The target is an HTH LysR-type domain-containing protein from an unclassified Acinetobacter, possibly one domain of it: MDRNLQFLAPLNGINEKRLRYFYTVMMFGSMRKAADILNIEQSAMSRQIQLFESELKINLFKRKGRHIIPTEAAYLVLEYFKENKNRENELFDSLT

The starting binder is a nanobody: EVQLVESGGGLVQAGGSLRLSCVASGITLSNDALAWYRQPPGNERDWVATIYGTIIGYADSVKGRFTVSRDNAKNTLYLQMNSLEPEDTATYYCWDITNNIWGQGTLVTVSS

Modelled complex:
Amino acid sequence: MDRNLQFLAPLNGINEKRLRYFYTVMMFGSMRKAADILNIEQSAMSRQIQLFESELKINLFKRKGRHIIPTEAAYLVLEYFKENKNRENELFDSLT
Amino acid sequence: EVQLVESGGGLVQAGGSLRLSCVASGITLSNDALAWYRQPPGNERDWVATIYGTIIGYADSVKGRFTVSRDNAKNTLYLQMNSLEPEDTATYYCWDITNNIWGQGTLVTVSS
């Protein structure tokens, strides 16, 4: 397959479930709080973030004791999430 | 033009209180996920509190002392800070997470 045509594949190379988990951690600054909100175990949340980082081959968070600190890459992924949700909303508005 | 403007920072003695305000213009905050972060001198930004609908979260270090709230009529996010400690010294930023817009910050200094 021509690699220049890969951008015509589905819009995600990004796992949307893991993106939502990431977004919740950004929102509440805490793996524990995000896990509580999504009704999953904290260990499951941590694993999903680690899998997301491996999938993207970037570090999204630094650990400092019990605290997590977003990296610059995390803020770029957040912009992607916002833009992707806006595009989905525009599509739905056009269909209705 | 869209902007968030923090105010209410200043110098306060340990044990004191301050209320920070974050006023939005050019956007409406009422349905947004909103947060306070703080950046201590020489350190990275650290999460303080988030409000999204009825869901509110606090960092362990501020729970019980800080209260986040919003006034939709005034398009304003608040942070009530009580029982301030020197470790609370930082520049405080409001963040509209939904729109990914940061304010410019307000400095809080807590002296012993």

The site is largely helical. The nanobody's CDR1 and CDR2 gather around target Met27 and Phe28, while CDR3 reaches target Tyr23 and the stretch from Tyr75 to Lys82. Framework residues contribute too, including Tyr37 and Trp47. Numbering is sequential along each chain and follows no antibody scheme.

All structures and changes in binding described here are computed, and none has been checked by experiment.

## Variant 1: position 57

In CDR2, p.Gly57Tyr is expected to reduce affinity sharply. Gly57 only grazes target Phe28 and Lys33. With tyrosine there, no reliable binding arrangement emerges, so the contacts cannot explain the loss. The starting design stays.

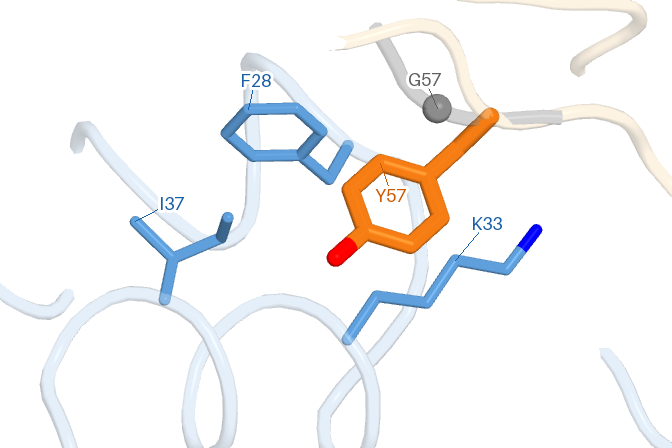
Binder p.Gly57Tyr near target Phe28, Lys33 and Ile37, with the old side chain gray, the new one orange and target residues blue. Throughout, dashed lines are the polar contacts of just the one model drawn; a bond that most other predictions lack is treated as absent in the text.

## Variant 2: position 52

The predicted effect of p.Tyr52Arg is strongly negative. This CDR2 tyrosine rests against target Met27, whereas the arginine variant has no dependable placement. A flexible, charged side chain may be a poor partner for the nonpolar methionine.

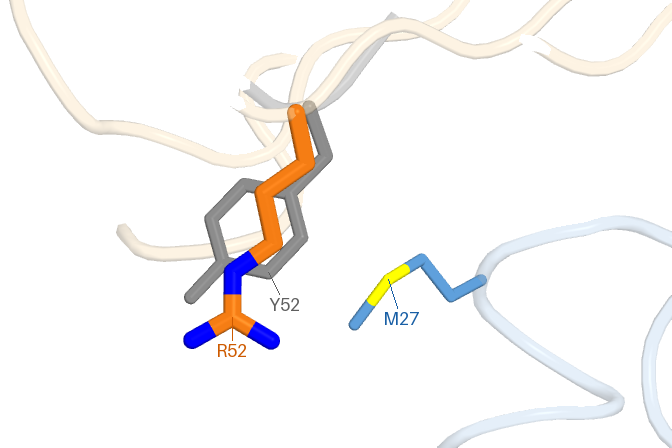
Binder p.Tyr52Arg beside target Met27.

## Variant 3: position 52

With p.Tyr52Ser, the design comes out far behind in the prediction, again without a trustworthy pose. Serine is probably too short to cover target Met27. Since both a long and a short polar replacement fare badly, the ring itself seems to matter, and Tyr52 stays.

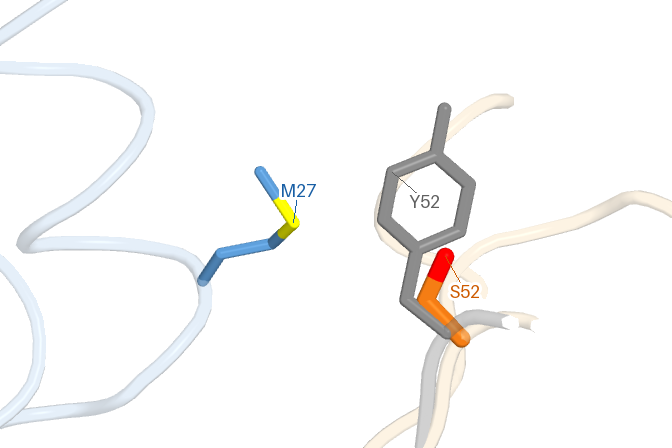
Binder p.Tyr52Ser beside target Met27, overlaid on the earlier design's pose.

## Variant 4: position 97

In CDR3, p.Ile97Val is expected to enhance affinity. Both side chains nestle against target Tyr23 and Met27. Valine keeps the branched, hydrophobic shape with one carbon fewer, so it may fit a tight space more comfortably. This becomes the best design so far.

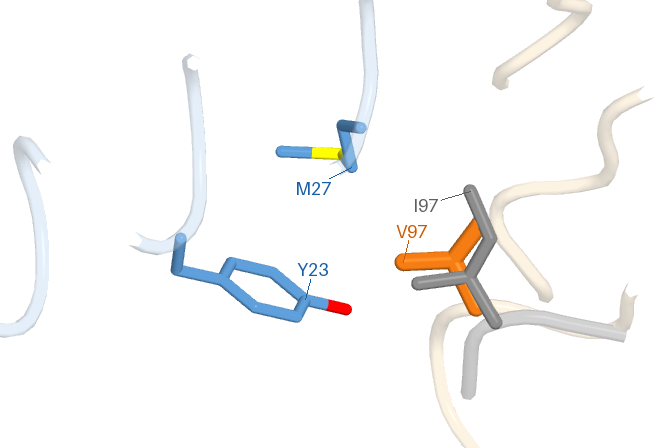
Binder p.Ile97Val with target Tyr23 and Met27.

## Variant 5: position 55

The CDR2 substitution p.Ile55Tyr comes out behind in the prediction. Tyrosine meets target Phe28 and Ile37 just as isoleucine does, but binder Trp95 loses contact with target Tyr75, and binder Asn100 with target Leu78. The larger ring may shift the nanobody at CDR3's expense. Ile55 stays.

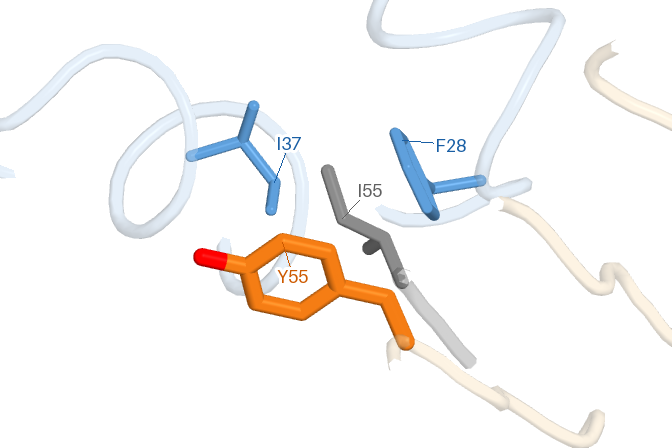
Binder p.Ile55Tyr with target Phe28 and Ile37.

## Variant 6: position 33

For p.Ala33Ser in CDR1, the predicted effect is negative. Serine keeps alanine's contact with target Met27 and adds a hydrogen bond to target Tyr23. Elsewhere, binder Glu44 gains a salt bridge with target Lys64, and binder Tyr52 reaches target Phe28. These gains do not explain the outcome, though burying a hydroxyl may cost more than its bond repays. Ala33 is kept.

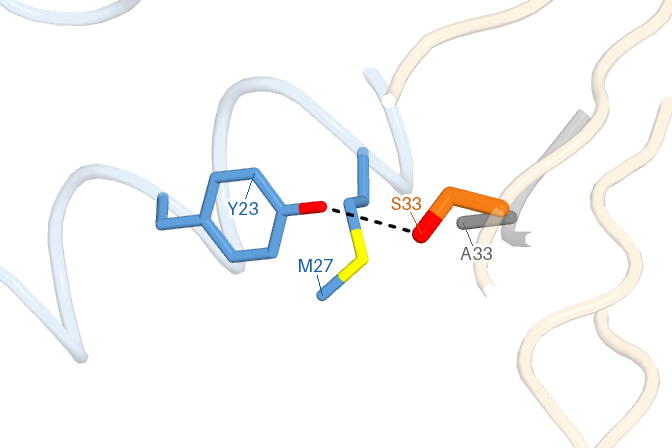
Binder p.Ala33Ser with target Tyr23 and Met27.

## Variant 7: position 54

Predicted affinity is essentially unchanged by p.Thr54Asp. Neither residue at this CDR2 position makes lasting contact with the target, so the new negative charge has no evident partner. The substitution is not kept.

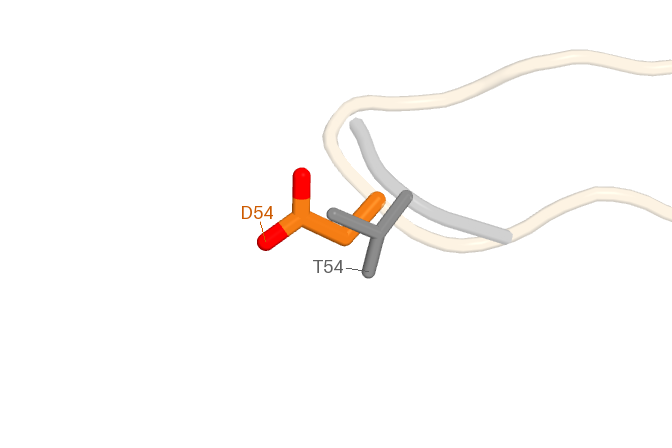
Binder p.Thr54Asp, with no target residue close enough to draw.

## Variant 8: position 98

In CDR3, p.Thr98Ser comes out level in the prediction. Threonine just brushes target Tyr23 and Lys82, while serine hydrogen-bonds to Tyr23. That bond may simply replace one to water, for little net gain. Thr98 stays.

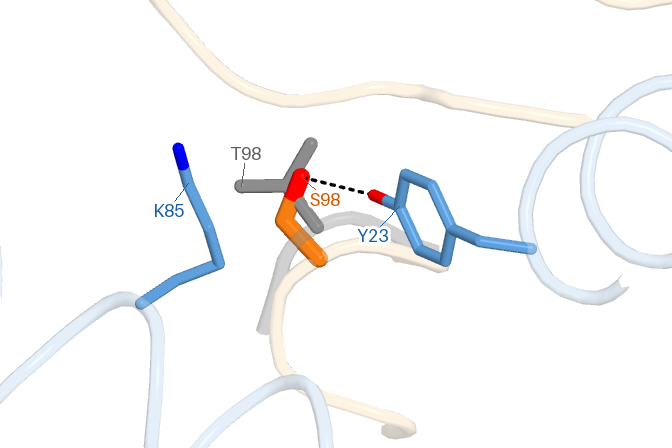
Binder p.Thr98Ser with target Tyr23 and Lys85.

## Variant 9: position 53

The predicted effect of p.Gly53Gln is neutral. This CDR2 position appears to have room for a longer side chain, but neither glycine nor glutamine engages the target consistently. Gly53 remains.

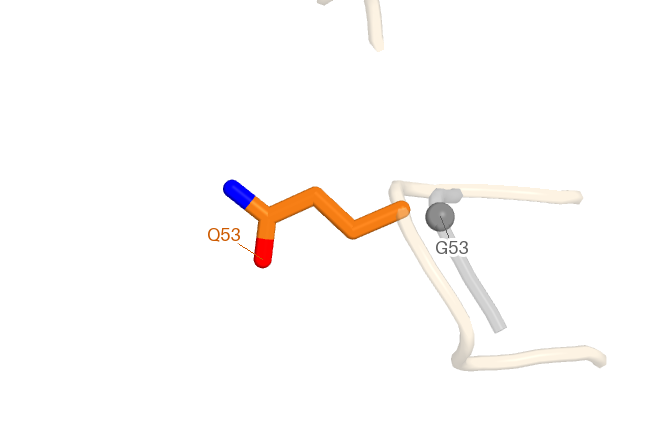
Binder p.Gly53Gln, with no target residue in drawing range.

## Variant 10: position 30

In CDR1, p.Ser30Lys is expected to leave affinity about where it is. Like serine, lysine finds no steady partner on the target, and its charge probably faces solvent. It is not carried forward.

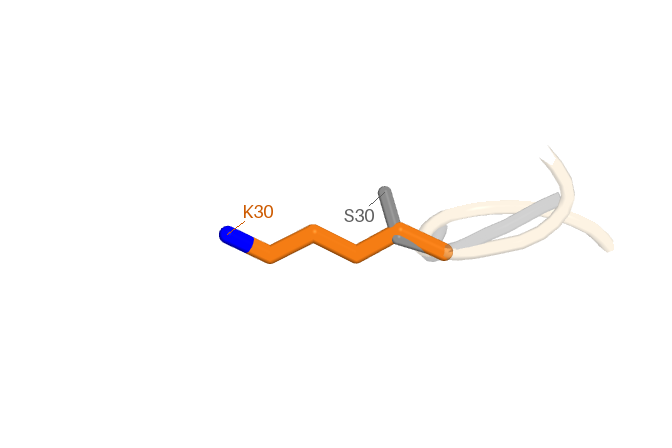
Binder p.Ser30Lys, with no target residue near enough to show.

## Variant 11: position 100

The CDR3 substitution p.Asn100Lys comes out far behind in the prediction. Asparagine lies against target Leu78 and hydrogen-bonds to target Glu79. Lysine might seem a natural partner for that glutamate, but the variant cannot be placed with confidence. Repulsion from nearby target Lys82 is one possible reason. Asn100 stays.

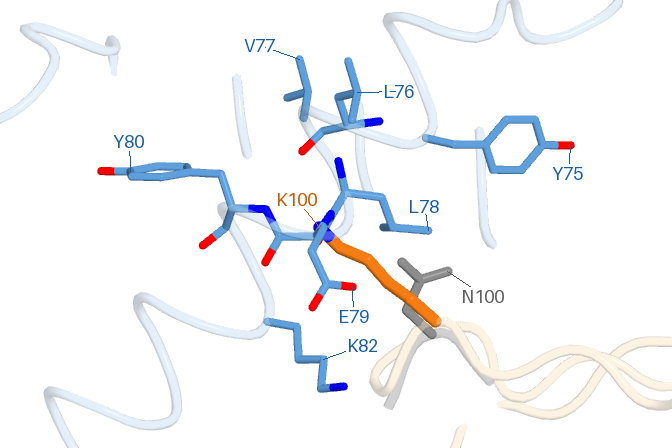
Binder p.Asn100Lys overlaid on the earlier design's pose, with target residues Tyr75 through Tyr80 and Lys82.

## Variant 12: position 57

Made this time alongside Val97, p.Gly57Tyr is expected to enhance affinity. Where glycine only skims target Lys33, tyrosine settles against target Phe28 and Ile37, a nonpolar surface suited to an aromatic ring.

The interface also rearranges. Binder Glu44 meets target Lys62, and binder Arg45 lies against target Tyr75 and hydrogen-bonds to it through its own backbone. Binder Ala33 and Thr50 lose their packing against target Met27, as binder Ile55 does against target Phe28.

Only Val97 separates this design from variant 1, and the contacts do not explain the reversal. The benefit may depend on that background, or reflect uncertainty in the modelling. This is now the best design so far.

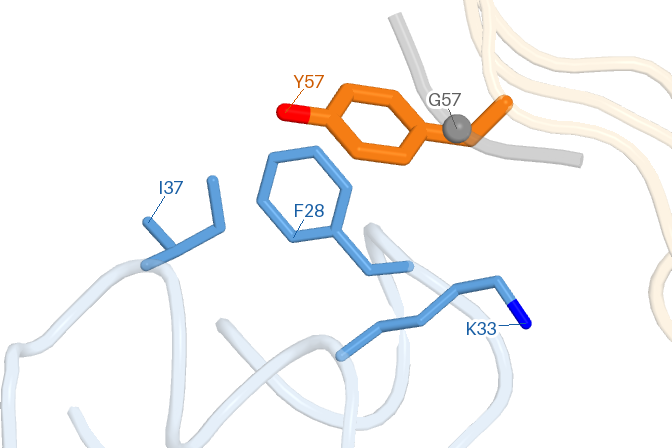
Binder p.Gly57Tyr with target Phe28, Lys33 and Ile37.

## Variant 13: position 97

For p.Val97Gln, the predicted effect is strongly negative. Valine sits against target Tyr23 and Met27, with its backbone hydrogen-bonded to Tyr23. The glutamine variant yields no credible pose, plausibly because a longer, polar side chain does not suit this snug hydrophobic spot. Val97 is retained.

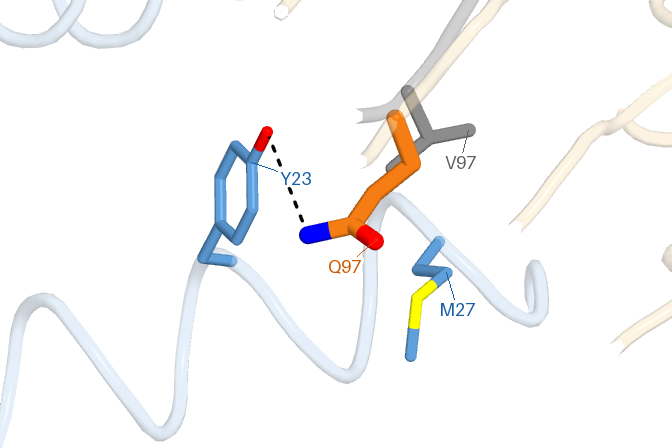
Binder p.Val97Gln with target Tyr23 and Met27.

## Variant 14: position 100

With p.Asn100Leu, the design comes out ahead in the prediction. In the current pose, asparagine hydrogen-bonds to the backbone of target Leu78 and touches target Lys82. Leucine gives up the Leu78 bond, keeps the binder's backbone bond to Lys82, and fits among target Tyr23, Phe81, Lys82 and Lys85. Those rings and the lysines' hydrocarbon stems likely form a pocket that suits a nonpolar occupant.

Elsewhere, binder Ala33 regains target Met27, binder Tyr37 meets target Tyr75, and binder Tyr57 reaches target Lys33. Leu100 joins the best design so far.

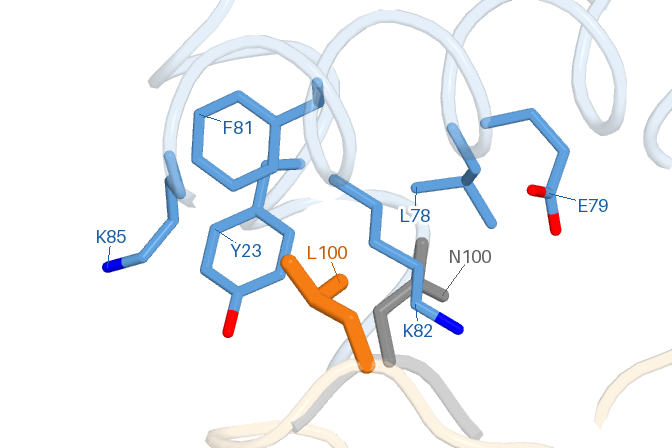
Binder p.Asn100Leu with target Tyr23, Leu78, Glu79, Phe81, Lys82 and Lys85.

## Variant 15: position 100

A large drop in affinity is predicted for p.Leu100Lys. Lysine preserves the backbone bond and contact with target Lys82 but loses target Tyr23, Phe81 and Lys85. Binder Tyr37 also stops packing against target Met26. As in variant 11, a positive charge seems unwelcome beside the target's lysines. Leu100 stays.

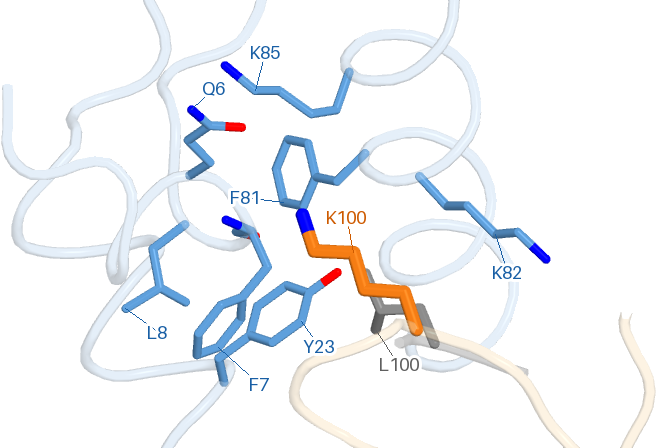
Binder p.Leu100Lys with target Gln6, Phe7, Leu8, Tyr23, Phe81, Lys82 and Lys85.

## Variant 16: position 58

In CDR2, p.Tyr58Met makes no appreciable difference to predicted affinity. Both residues have only glancing contact with target Lys33, which suggests this ring contributes little to the interface. Tyr58 is left in place.

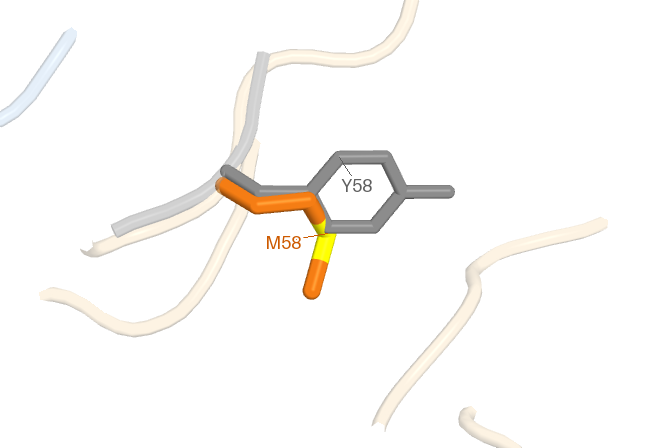
Binder p.Tyr58Met, with no target residue close enough to draw.

## Variant 17: position 33

The substitution p.Ala33Leu is expected to reduce affinity greatly. Alanine's methyl group touches target Met27, while leucine leaves the complex without a reliable pose. Taken with the serine result, this suggests a space that suits something both small and nonpolar. Ala33 stays.

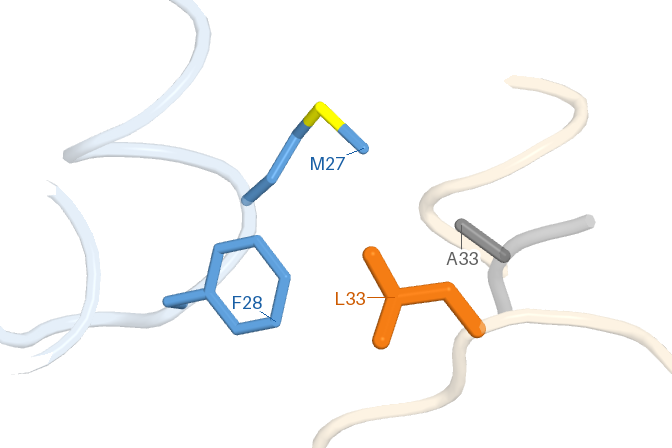
Binder p.Ala33Leu with target Met27 and Phe28.

## Variant 18: position 97

With p.Val97Tyr, the design falls far behind in the prediction and has no convincing bound arrangement. The ring probably overfills the space valine occupies against target Tyr23 and Met27. That fits the other results here, since isoleucine and glutamine are also larger than valine. Val97 stays.

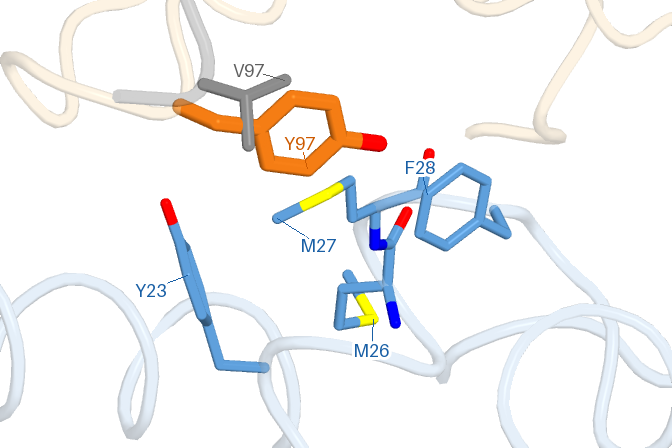
Binder p.Val97Tyr overlaid on the earlier design's pose, with target Tyr23, Met26, Met27 and Phe28.

## The resulting design

The best design overall is variant 14, carrying p.Gly57Tyr+p.Ile97Val+p.Asn100Leu. It comes out far ahead of the starting nanobody in the prediction, with a confidently modelled interface.

Its sequence is: EVQLVESGGGLVQAGGSLRLSCVASGITLSNDALAWYRQPPGNERDWVATIYGTIIYYADSVKGRFTVSRDNAKNTLYLQMNSLEPEDTATYYCWDVTNLIWGQGTLVTVSS

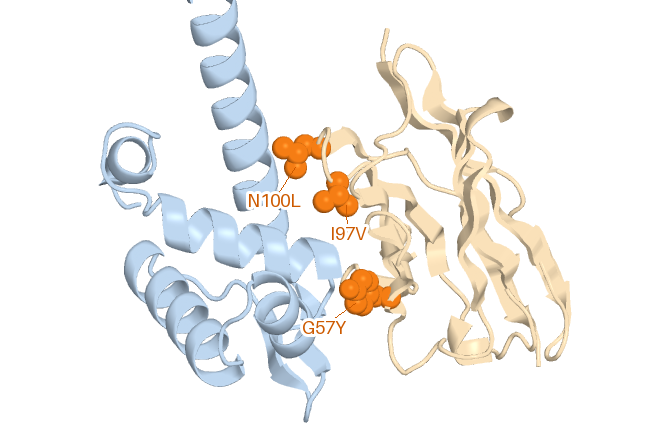
The final complex, with the target pale blue, the binder pale orange and side chains that differ from the start as orange spheres.

## What this target wants from a binder

The predictions favor nonpolar side chains of the right size. Around target Tyr23 and Met27, that means a small alanine at binder position 33 and a compact valine at 97. Around target Phe28, Lys33 and Ile37, they favor tyrosines at 52 and 57, though Tyr57 is supported only alongside Val97. At 100, they favor leucine, lodged among target Tyr23, Phe81, Lys82 and Lys85.

Binder Tyr37, Glu44, Arg45, Asp46, Trp47, Thr50, Trp95 and Trp102 complete the modelled interface, but none was varied, so their preferences are unknown. The substitutions tried at 30, 53, 54, 58 and 98 make little predicted difference.

The predictions argue against bulkier or more polar residues at 33 and 97, removing the ring at 52, tyrosine at 55 and lysine at 100. At this site, they favor a close hydrophobic fit over an extra hydrogen bond.